# Mutating a nanobody against a MazG nucleotide pyrophosphohydrolase domain protein

The target, a MazG nucleotide pyrophosphohydrolase domain protein: MRIRDFQNWILEKYGQRDNERGTSGTFMWFIEEVGELATALHGDDIDNKHEEFADVFAWLCTLANINGVDLEKAIEKYTVKGVEGFK

The starting nanobody (both chains are numbered sequentially, with no antibody scheme): QVQLVESGGGLVQAGGSLRLSCVVSGSISKRYLFGWYRQAPGKQRELVAAISSSGLTAYVDSVKGRFTISKDNAKKTVYLQMNSLKPEDTADYFCNLEEKSILITTVWGQGTQVTVSS

Computed backbone of the complex, before any changes:
């Protein structure tokens, strides 16, 4: 599955609700999930780590959808433009 | 099942204040986001203010410095203090709860009308 395909899947399933919540509300959820990932990284439950990484990535994809960002295109900063993206 | 009941709406003159309350019945998960939304006639519903389970808050720019969201965990109540009200704040105001489980679940209140006269 490509990153763009996952963004589209999220948009189809949750796009109306996510757009209504908007950027500020969605960012608050993203921060909560980053906290959950931090907790998972201090433990040794590999299944929980997989889940929390997936949740953080899904919320990032939602933020990108709300803000009209194609993540596969955005990462061309690094994959096409080279090391100049590490600032 | 979780239910939300808003109160505190009404008619107020411009420059006045109102305090909206949203009482939650039922069990709330440890991870959640409360939001106050508003919808004026013919417009899309918009998030006005939000407060997370960790106490983070956010506001739409048009209400910053005038509105304050807060929560009382013991009373299971979320408040919106609205000061310096303007006619453009006239809308139906809705309380919203999103909870983290396997998926995000969402509950809406019935709404409370706020009318600000000039």
């Amino acid at each position: 599955m490509r990153i763009r395909d996952f963004q589209n899947w999220i948009l189809e399933k949750y796009g109306q609700r996510d757009n209504e919540r908007g950027t500020s509300g969605t960012f608050m959820w993203f921060i909560e999930e980053v906290g959950e990932l931090a907790t998972a990284l201090h433990g040794d439950d590999i299944d929980n780590k997989h889940e929390e990484f997936a949740d953080v990535f899904a919320w990032l994809c939602t933020l990108a959808n709300i803000n009209g960002v194609d993540l596969e295109k955005a990462i061309e900063k690094y994959t096409v433009k080279g090391v100049e993206g590490f600032k | 099942q979780v239910q939300l009941v808003e109160s505190g709406g009404g008619l107020v003159q411009a420059g006045g204040s109102l305090r909206l309350s949203c009482v939650v019945s039922g069990s709330i998960s440890k991870r959640y986001l409360f939001g106050w939304y508003r919808q004026a006639p013919g417009k899309q519903r918009e998030l006005v203010a939000a407060i997370s389970s960790s106490g983070l808050t956010a506001y739409v720019d048009s209400v910053k410095g005038r509105f304050t969201i807060s929560k009382d965990n013991a009373k299971k109540t979320v408040y919106l203090q609205m000061n310096s009200l303007k006619p453009e704040d006239t809308a139906d105001y809705f309380c919203n709860l999103e909870e983290k489980s396997i998926l995000i679940t969402t509950v809406w209140g019935q709404g409370t009308q706020v009318t600000v006269s000039s």

Nothing was measured at the bench; every structure and every effect on binding was computed.

## S29L, T57I and L103I

In the S29L, T57I, L103I variant, the binder's predicted hold on the target was essentially unchanged, and the starting design remained the parent. Binder position 29 made no consistent contact as serine or leucine. Before and after mutation, position 57 only grazed the target's Met28, and position 103 its Tyr14. These side chains probably had too little to touch to matter much.

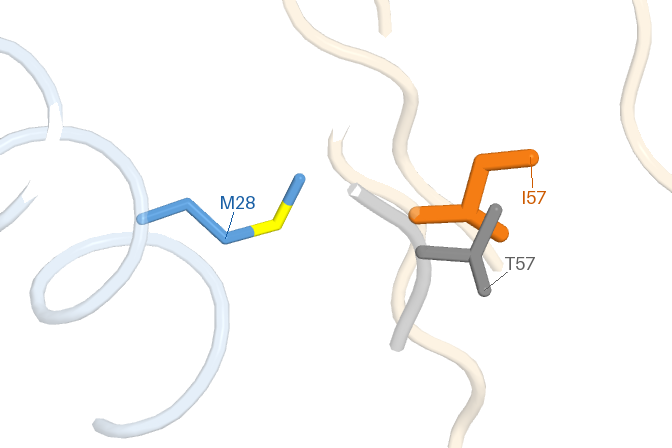
T57I beside the target's Met28, with the old side chain in gray, the new one in orange and target residues in blue. Only one of the repeated predictions is pictured each time, with dashes for its possible hydrogen bonds; the text goes by what most predictions agree on, which may be fewer bonds.

## S54L and L103F

S54L with L103F brought no real change in predicted binding, so the parent stayed. In CDR2, Leu54 replaced a hydrogen bond to the target's Glu32 with simple packing, while Phe103 lost the faint contact with Tyr14. The binder's Ser52 also stopped bonding to Glu32, but its Arg31 gained a salt bridge there. Such gains and losses may have cancelled out.

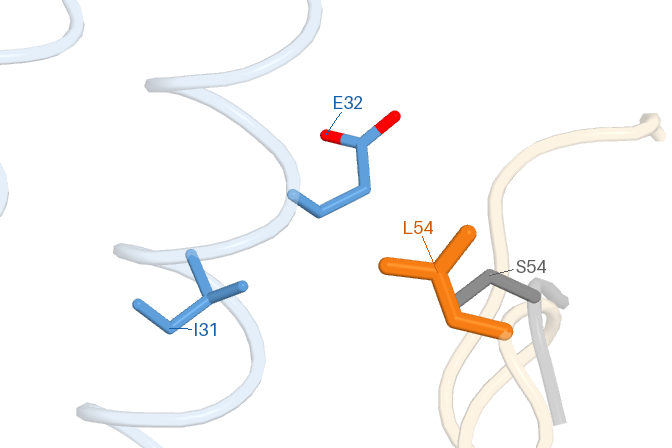
S54L with the target's Ile31 and Glu32.

## Y32I, L56R and L103N

Y32I, L56R and L103N made predicted binding weaker and were discarded. The binder's Leu56 had rested against the target's Ile31, while Tyr32 and Leu103 had brushed the target's Trp29 and Tyr14. The variant could not be placed reliably, so its contacts were unknown. Arginine may have suited the hydrophobic Ile31 poorly, but no mutation could be singled out.

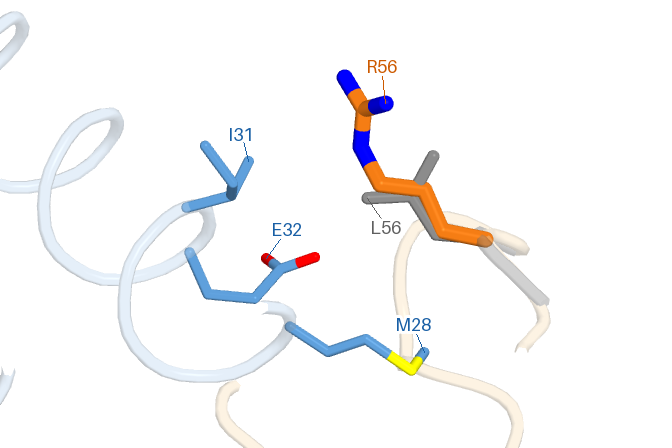
L56R with the target's Met28, Ile31 and Glu32.

## L33M and I104L

As a result of L33M and I104L, predicted affinity increased, and this variant became the parent. In CDR1, Met33 kept leucine's contacts with the target's Gly25, Met28 and Trp29 and also reached Arg21, plausibly because methionine is longer and more flexible. In CDR3, Leu104 still lay against the target's Arg17, Trp29 and Trp59, though without the backbone hydrogen bond to Arg17.

The framework residue Leu47 also gained packing with the target's Arg21 and a backbone-to-backbone hydrogen bond with Glu20. Neither mutation could be credited alone.

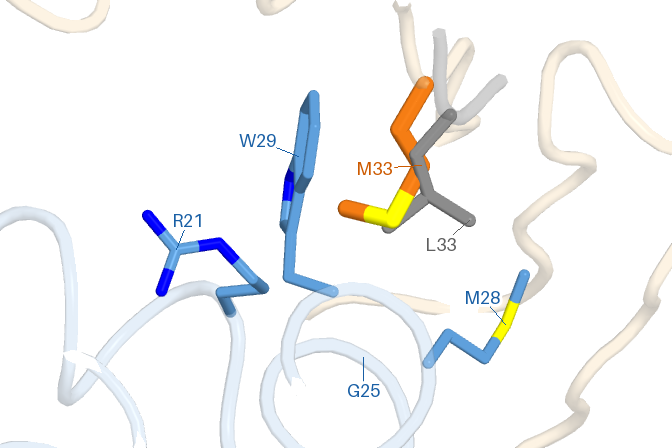
L33M with the target's Arg21, Gly25, Met28 and Trp29.

## R31L, S52Y and L56Y

The modelled outcome of R31L, S52Y and L56Y was a large loss, and the parent was retained. The binder's Arg31 had formed a salt bridge with the target's Glu36, Ser52 had hydrogen-bonded to Glu32, and Leu56 had lightly touched Met28, Ile31 and Glu32. No dependable binding geometry emerged. Leucine could not pair with an acid, and the tyrosines may have crowded CDR2 against the target.

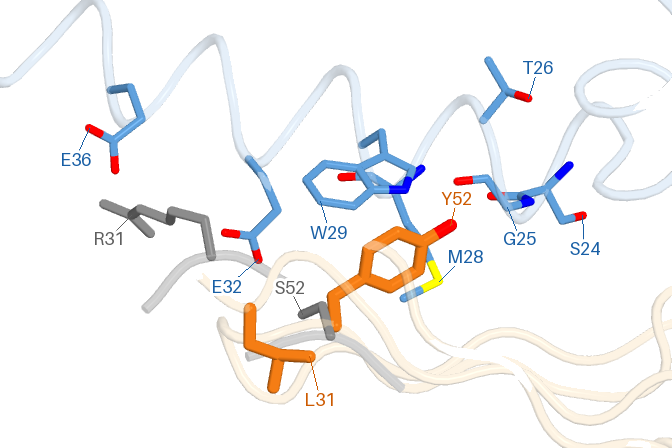
R31L and S52Y, superimposed on the parent's pose, near the target's Met28, Trp29, Glu32 and Glu36.

## R31N

In the R31N variant, the computed hold on the target was about the same, and the parent stayed. Asn31 gave up the salt bridge to the target's Glu36 and only skimmed that residue and Trp29. Elsewhere, the binder's Leu47 lost its contacts, while Leu103 met the target's Tyr14 and Leu104 made a backbone hydrogen bond to Arg17. In this parent, the salt bridge was apparently dispensable or compensated.

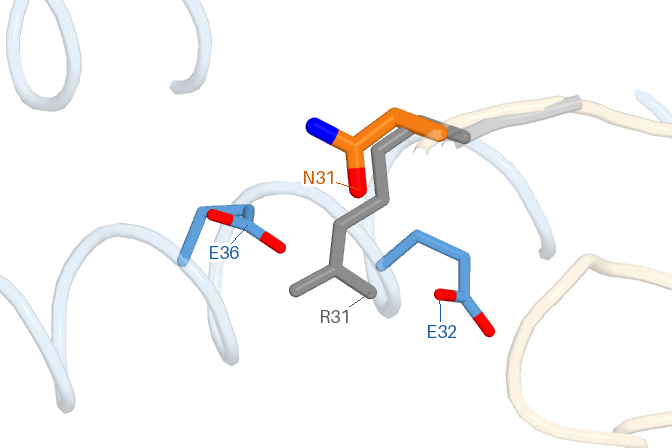
R31N with the target's Glu32 and Glu36.

## K30R

K30R was a predicted improvement on the parent and was carried forward. The binder's Lys30 had made no lasting contact, whereas Arg30 formed a salt bridge with the target's Glu36. Both side chains are positive, so arginine's longer reach and broad guanidinium group probably made the difference. The gain came even though the binder's Leu104 lost its packing with the target's Arg17.

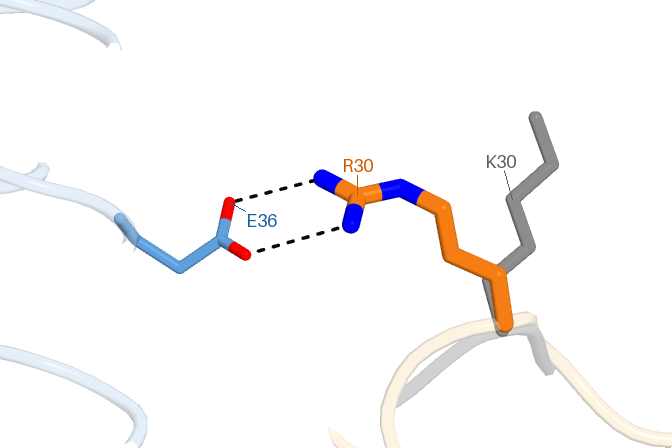
K30R with the target's Glu36.

## S29L, T57I and T106E

S29L, T57I and T106E made modelled binding stronger, and all three passed into the new parent. The binder's Thr106 had only grazed the target's Arg17, but Glu106 lay against it and formed a salt bridge. Leu29 remained out of contact, and Ile57 stayed marginal to the target's Met28. Those two mutations had already appeared in a neutral variant, making T106E the likeliest contributor, though it was not tested alone.

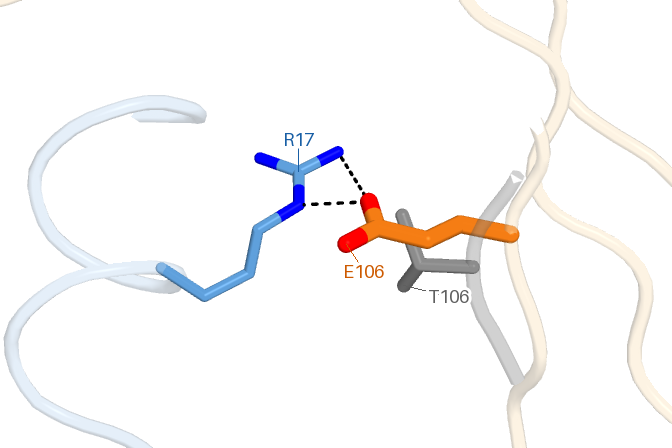
T106E with the target's Arg17.

## R31Y and E106N

As a result of R31Y and E106N, expected affinity decreased, and neither was kept. In the parent, the binder's Arg31 had paired with the target's Glu33 and Glu36, whereas Tyr31 merely rested against Glu36. Asn106 lost the salt bridge to the target's Arg17 and hardly touched it. The binder's Arg30 also let go of Glu36, although Lys100 gained a bridge there. Removing charge at both sites plausibly explained the decline.

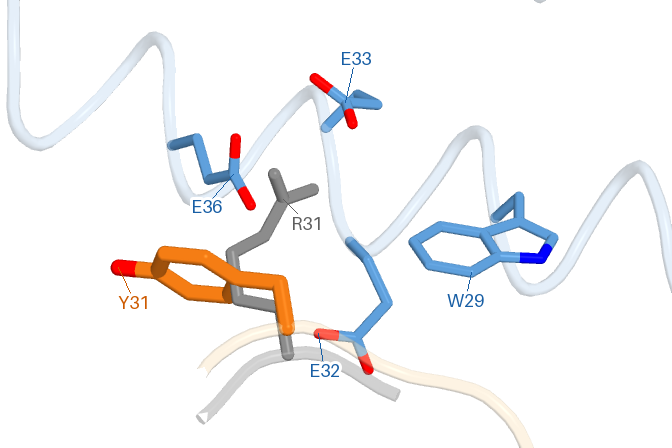
R31Y with the target's Trp29, Glu32, Glu33 and Glu36.

## S52T, S101G and L103I

The predicted outcome of S52T, S101G and L103I was a loss, leaving the parent in place. Thr52 kept serine's hydrogen bond to the target's Glu32 and added packing with Met28 and Glu32. Binder positions 101 and 103 had no stable contact before or after. These local contacts did not explain the result. The lost bridge between the binder's Arg30 and the target's Glu36 may have mattered, as may a more flexible CDR3 with glycine.

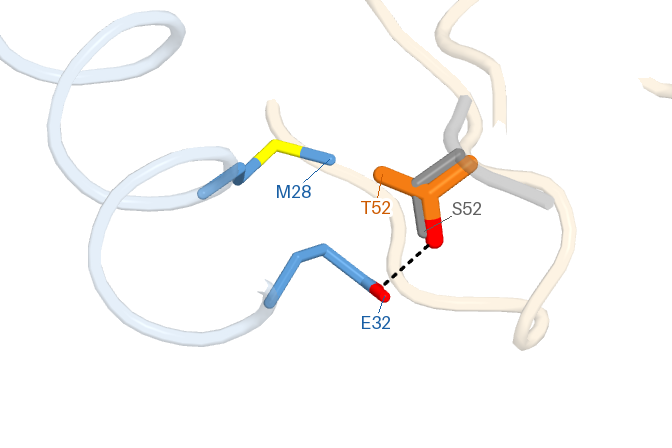
S52T with the target's Met28 and Glu32.

## I51R, S52T and E98K

In the I51R, S52T, E98K variant, the predicted hold on the target was far weaker, and the mutations were dropped. The binder's Glu98 had formed salt bridges with the target's Arg17 and Arg21 and a hydrogen bond with Trp29. Ile51 had brushed the target's Met28, and Ser52 had bonded to Glu32.

The variant's placement was too uncertain to read contacts from. A lysine facing those arginines would likely have been repelled, although a charge at position 51, usually tucked into the nanobody fold, could also have done harm.

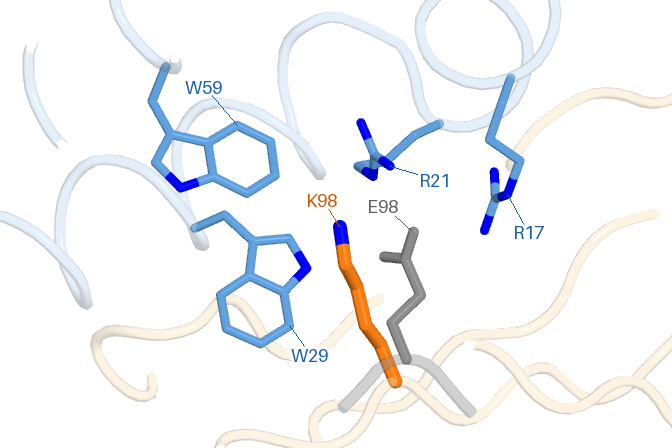
E98K, superimposed on the parent's pose, with the target's Arg17, Arg21, Trp29 and Trp59.

## E99Q, I102E and E106R

E99Q, I102E and E106R together improved predicted binding and gave the next parent. Despite the charge reversal, Arg106 still lay along the target's Arg17, and its salt bridge now went to Glu20. With opposite charges about a helical turn apart, the target could evidently offer a partner to either sign. Position 99 still only skimmed the target's Trp29, and position 102 remained out of contact.

The binder's Arg31 also gained the target's Glu32, while Ser52 and Ser54 lost their hydrogen bonds to it, and Leu104 returned to Arg17. The benefit could not be assigned to one mutation.

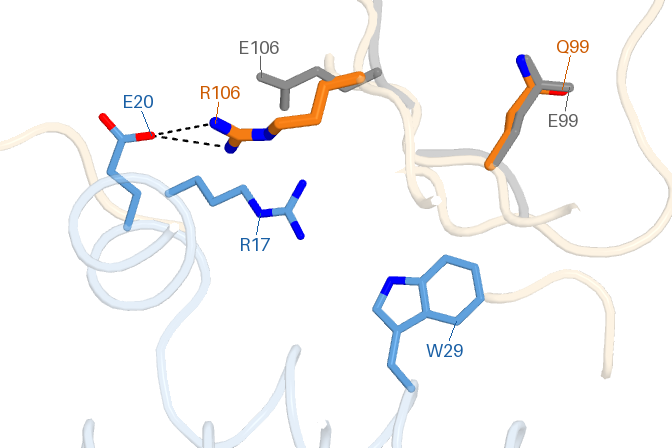
E106R and E99Q with the target's Arg17, Glu20 and Trp29.

## M33L, L103E and R106D

M33L, L103E and R106D made computed binding weaker, so the parent stood. Leu33 no longer reached the target's Arg21, position 103 stayed out of contact, and Asp106 bridged to Arg17 instead of Glu20. The binder's Tyr37, Asn96 and Glu98 also gained polar contacts with Arg17, but Leu47 and Leu104 lost contacts with that same stretch of helix. The added polar bonds apparently did not repay the lost packing.

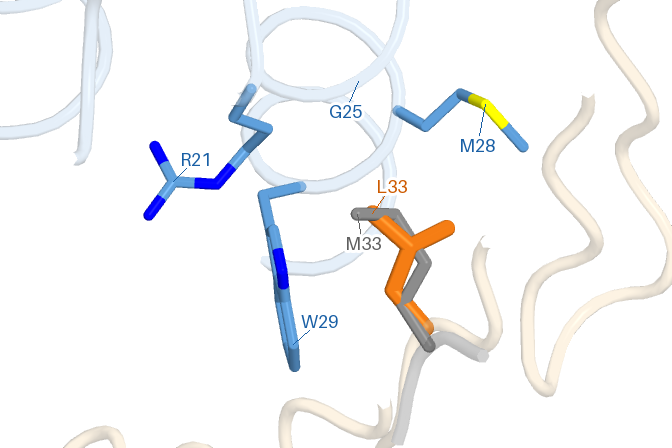
M33L with the target's Arg21, Gly25, Met28 and Trp29.

## M33S and E98Q

As a result of M33S and E98Q, predicted affinity fell sharply, and both were rejected. Ser33 kept only the target's Trp29, giving up Arg21, Gly25 and Met28. Gln98 lost glutamate's salt bridge to Arg21 and hydrogen bond to Trp29, and was left just brushing them. The binder's Tyr37 also lost Arg21. Together, the mutations probably hollowed out the centre of the interface and left the target's Arg21 poorly paired.

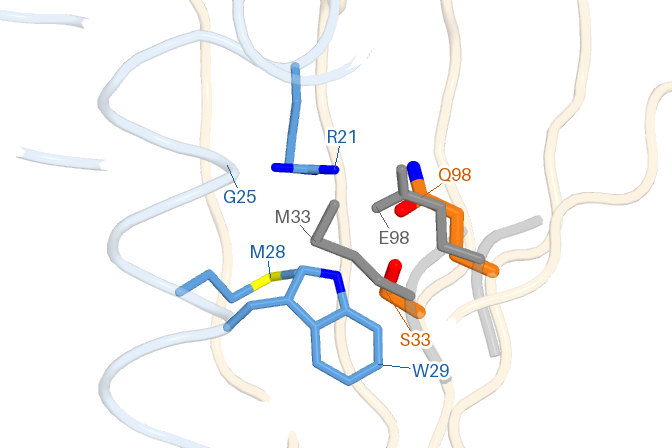
M33S and E98Q with the target's Arg21, Gly25, Met28 and Trp29.

## R31K, M33L and F34L

The expected outcome of R31K, M33L and F34L for engagement of the target was a loss, and the parent was kept. The binder's Arg31 had bridged to the target's Glu32, Glu33 and Glu36, but Lys31 bridged only to Glu33, while resting against Trp29 and Glu36. This time Leu33 matched methionine's contacts, and position 34 had none before or after. R31K was the clearest suspect, though F34L could have disturbed the binder's core.

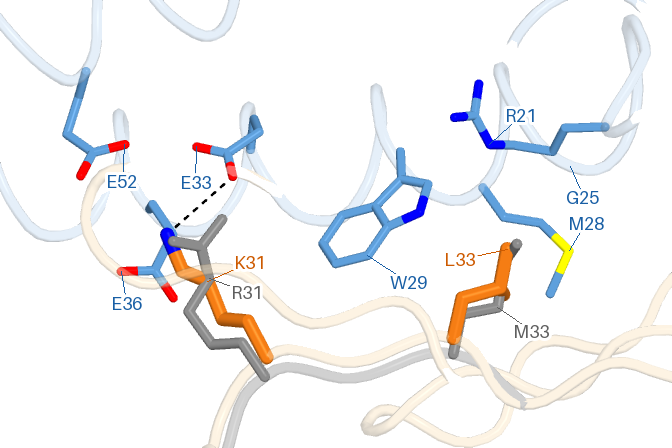
R31K and M33L near the target's Arg21, Met28, Trp29, Glu33 and Glu36.

## R106M

In the R106M variant, the modelled hold on the target was weaker, so Arg106 stayed. Methionine preserved the packing against the target's Arg17 but could not form the salt bridge to Glu20. With no other contact changing, this suggested that arginine's charged tip added something that a long side chain alone did not.

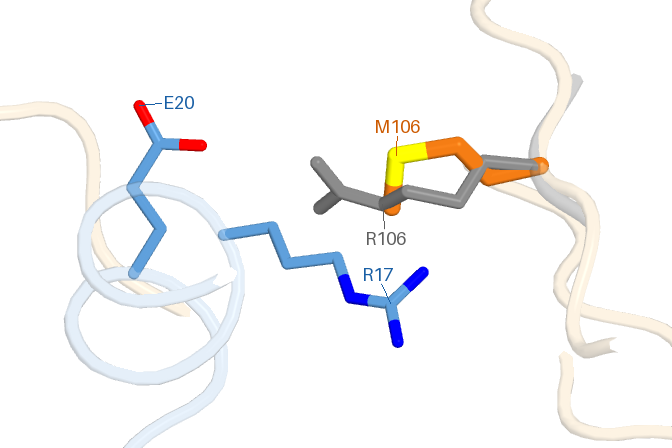
R106M with the target's Arg17 and Glu20.

## A50K, S52D and K100L

A50K, S52D and K100L were a large predicted regression from the parent and were not adopted. The binder's Ala50 had sat against the target's Met28, with Ser52 at its edge. Lys100 had lain along the target's Trp29 and paired with Glu33 and Asp55.

The variant had no trustworthy docked arrangement, and each mutation offered a possible cause. Lys50 put bulk and charge by a hydrophobic side chain, Asp52 brought an acid near the target's Glu32, and Leu100 could form no salt bridges.

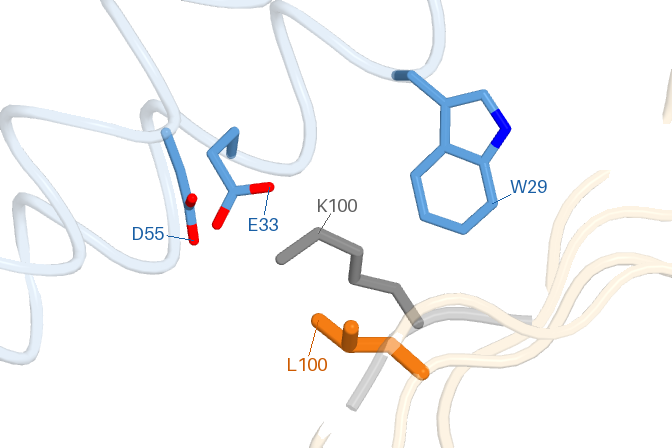
K100L, superimposed on the parent's pose, with the target's Trp29, Glu33 and Asp55.

## R31K

R31K alone made predicted binding weaker, and the parent remained. Lys31 kept the salt bridge to the target's Glu33 and packing with Glu36, but lost the bridges to Glu32 and Glu36. The binder's Lys100 also lost its bridge to Glu33, while Ser52 and Ser54 regained hydrogen bonds to Glu32. Arginine's guanidinium probably spanned the acidic cluster better than lysine's compact amine. R31N had been tolerated in an earlier parent, when Arg31 bridged only to Glu36, so this position's value seemed to depend on context.

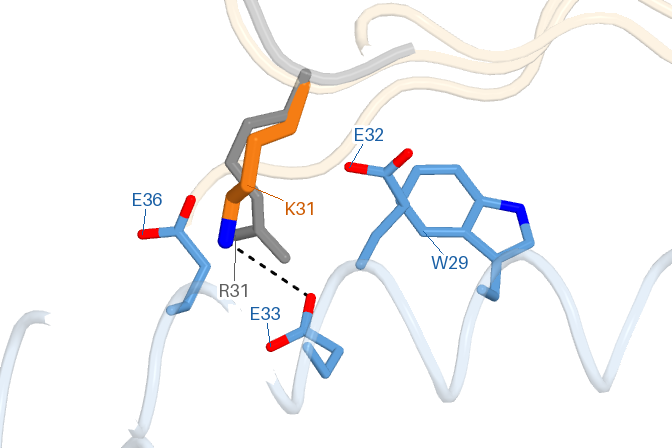
R31K with the target's Trp29, Glu32, Glu33 and Glu36.

## The resulting design

The best design was the parent produced by E99Q, I102E and E106R. Relative to the start, it carried S29L, K30R, L33M, T57I, E99Q, I102E, I104L and T106R. It was predicted to bind far better, with a confidently modelled interface.

Its sequence: QVQLVESGGGLVQAGGSLRLSCVVSGSILRRYMFGWYRQAPGKQRELVAAISSSGLIAYVDSVKGRFTISKDNAKKTVYLQMNSLKPEDTADYFCNLEQKSELLTRVWGQGTQVTVSS

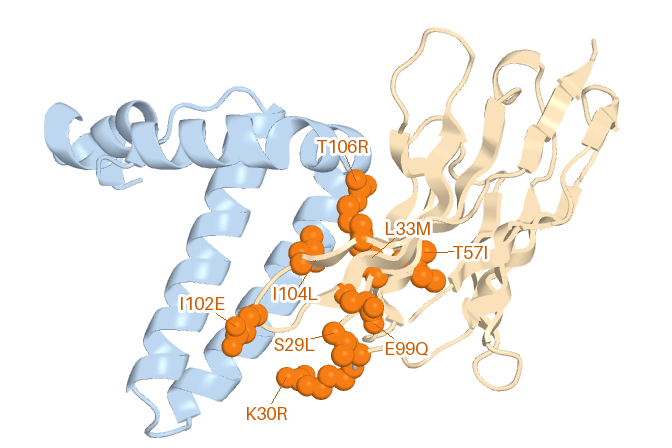
The final complex, with the target in pale blue, the binder in pale orange and side chains that differ from the start as orange spheres.

## What this target wants from a binder

The predictions favored hydrophobic cover for the target's Met28, Trp29 and Trp59. Methionine at binder position 33 and leucine at 104, introduced together, provided it, with the small Ala50 and Ala58 against Met28.

Around that centre, they favored matched charges. Arginines at binder positions 30 and 31 met the target's Glu32, Glu33 and Glu36 cluster, and Lys100 paired with Glu33 and Asp55. The target's Arg21 was served by an acid, the binder's Glu98. At position 106, arginine both lay along the target's Arg17 and reached Glu20, and glutamate had also featured in a predicted gain. Framework residues Tyr37, Arg45 and Leu47 completed the contacts around the target's Glu20 and Arg21.

In the matured binder, the predictions argued against lysine at 31 and methionine at 106. On less direct evidence from combined mutations, they also disfavored shrinking position 33, neutralizing or reversing Glu98, removing the charge of Lys100, and putting bulky or charged side chains at positions 50 to 52 or 56.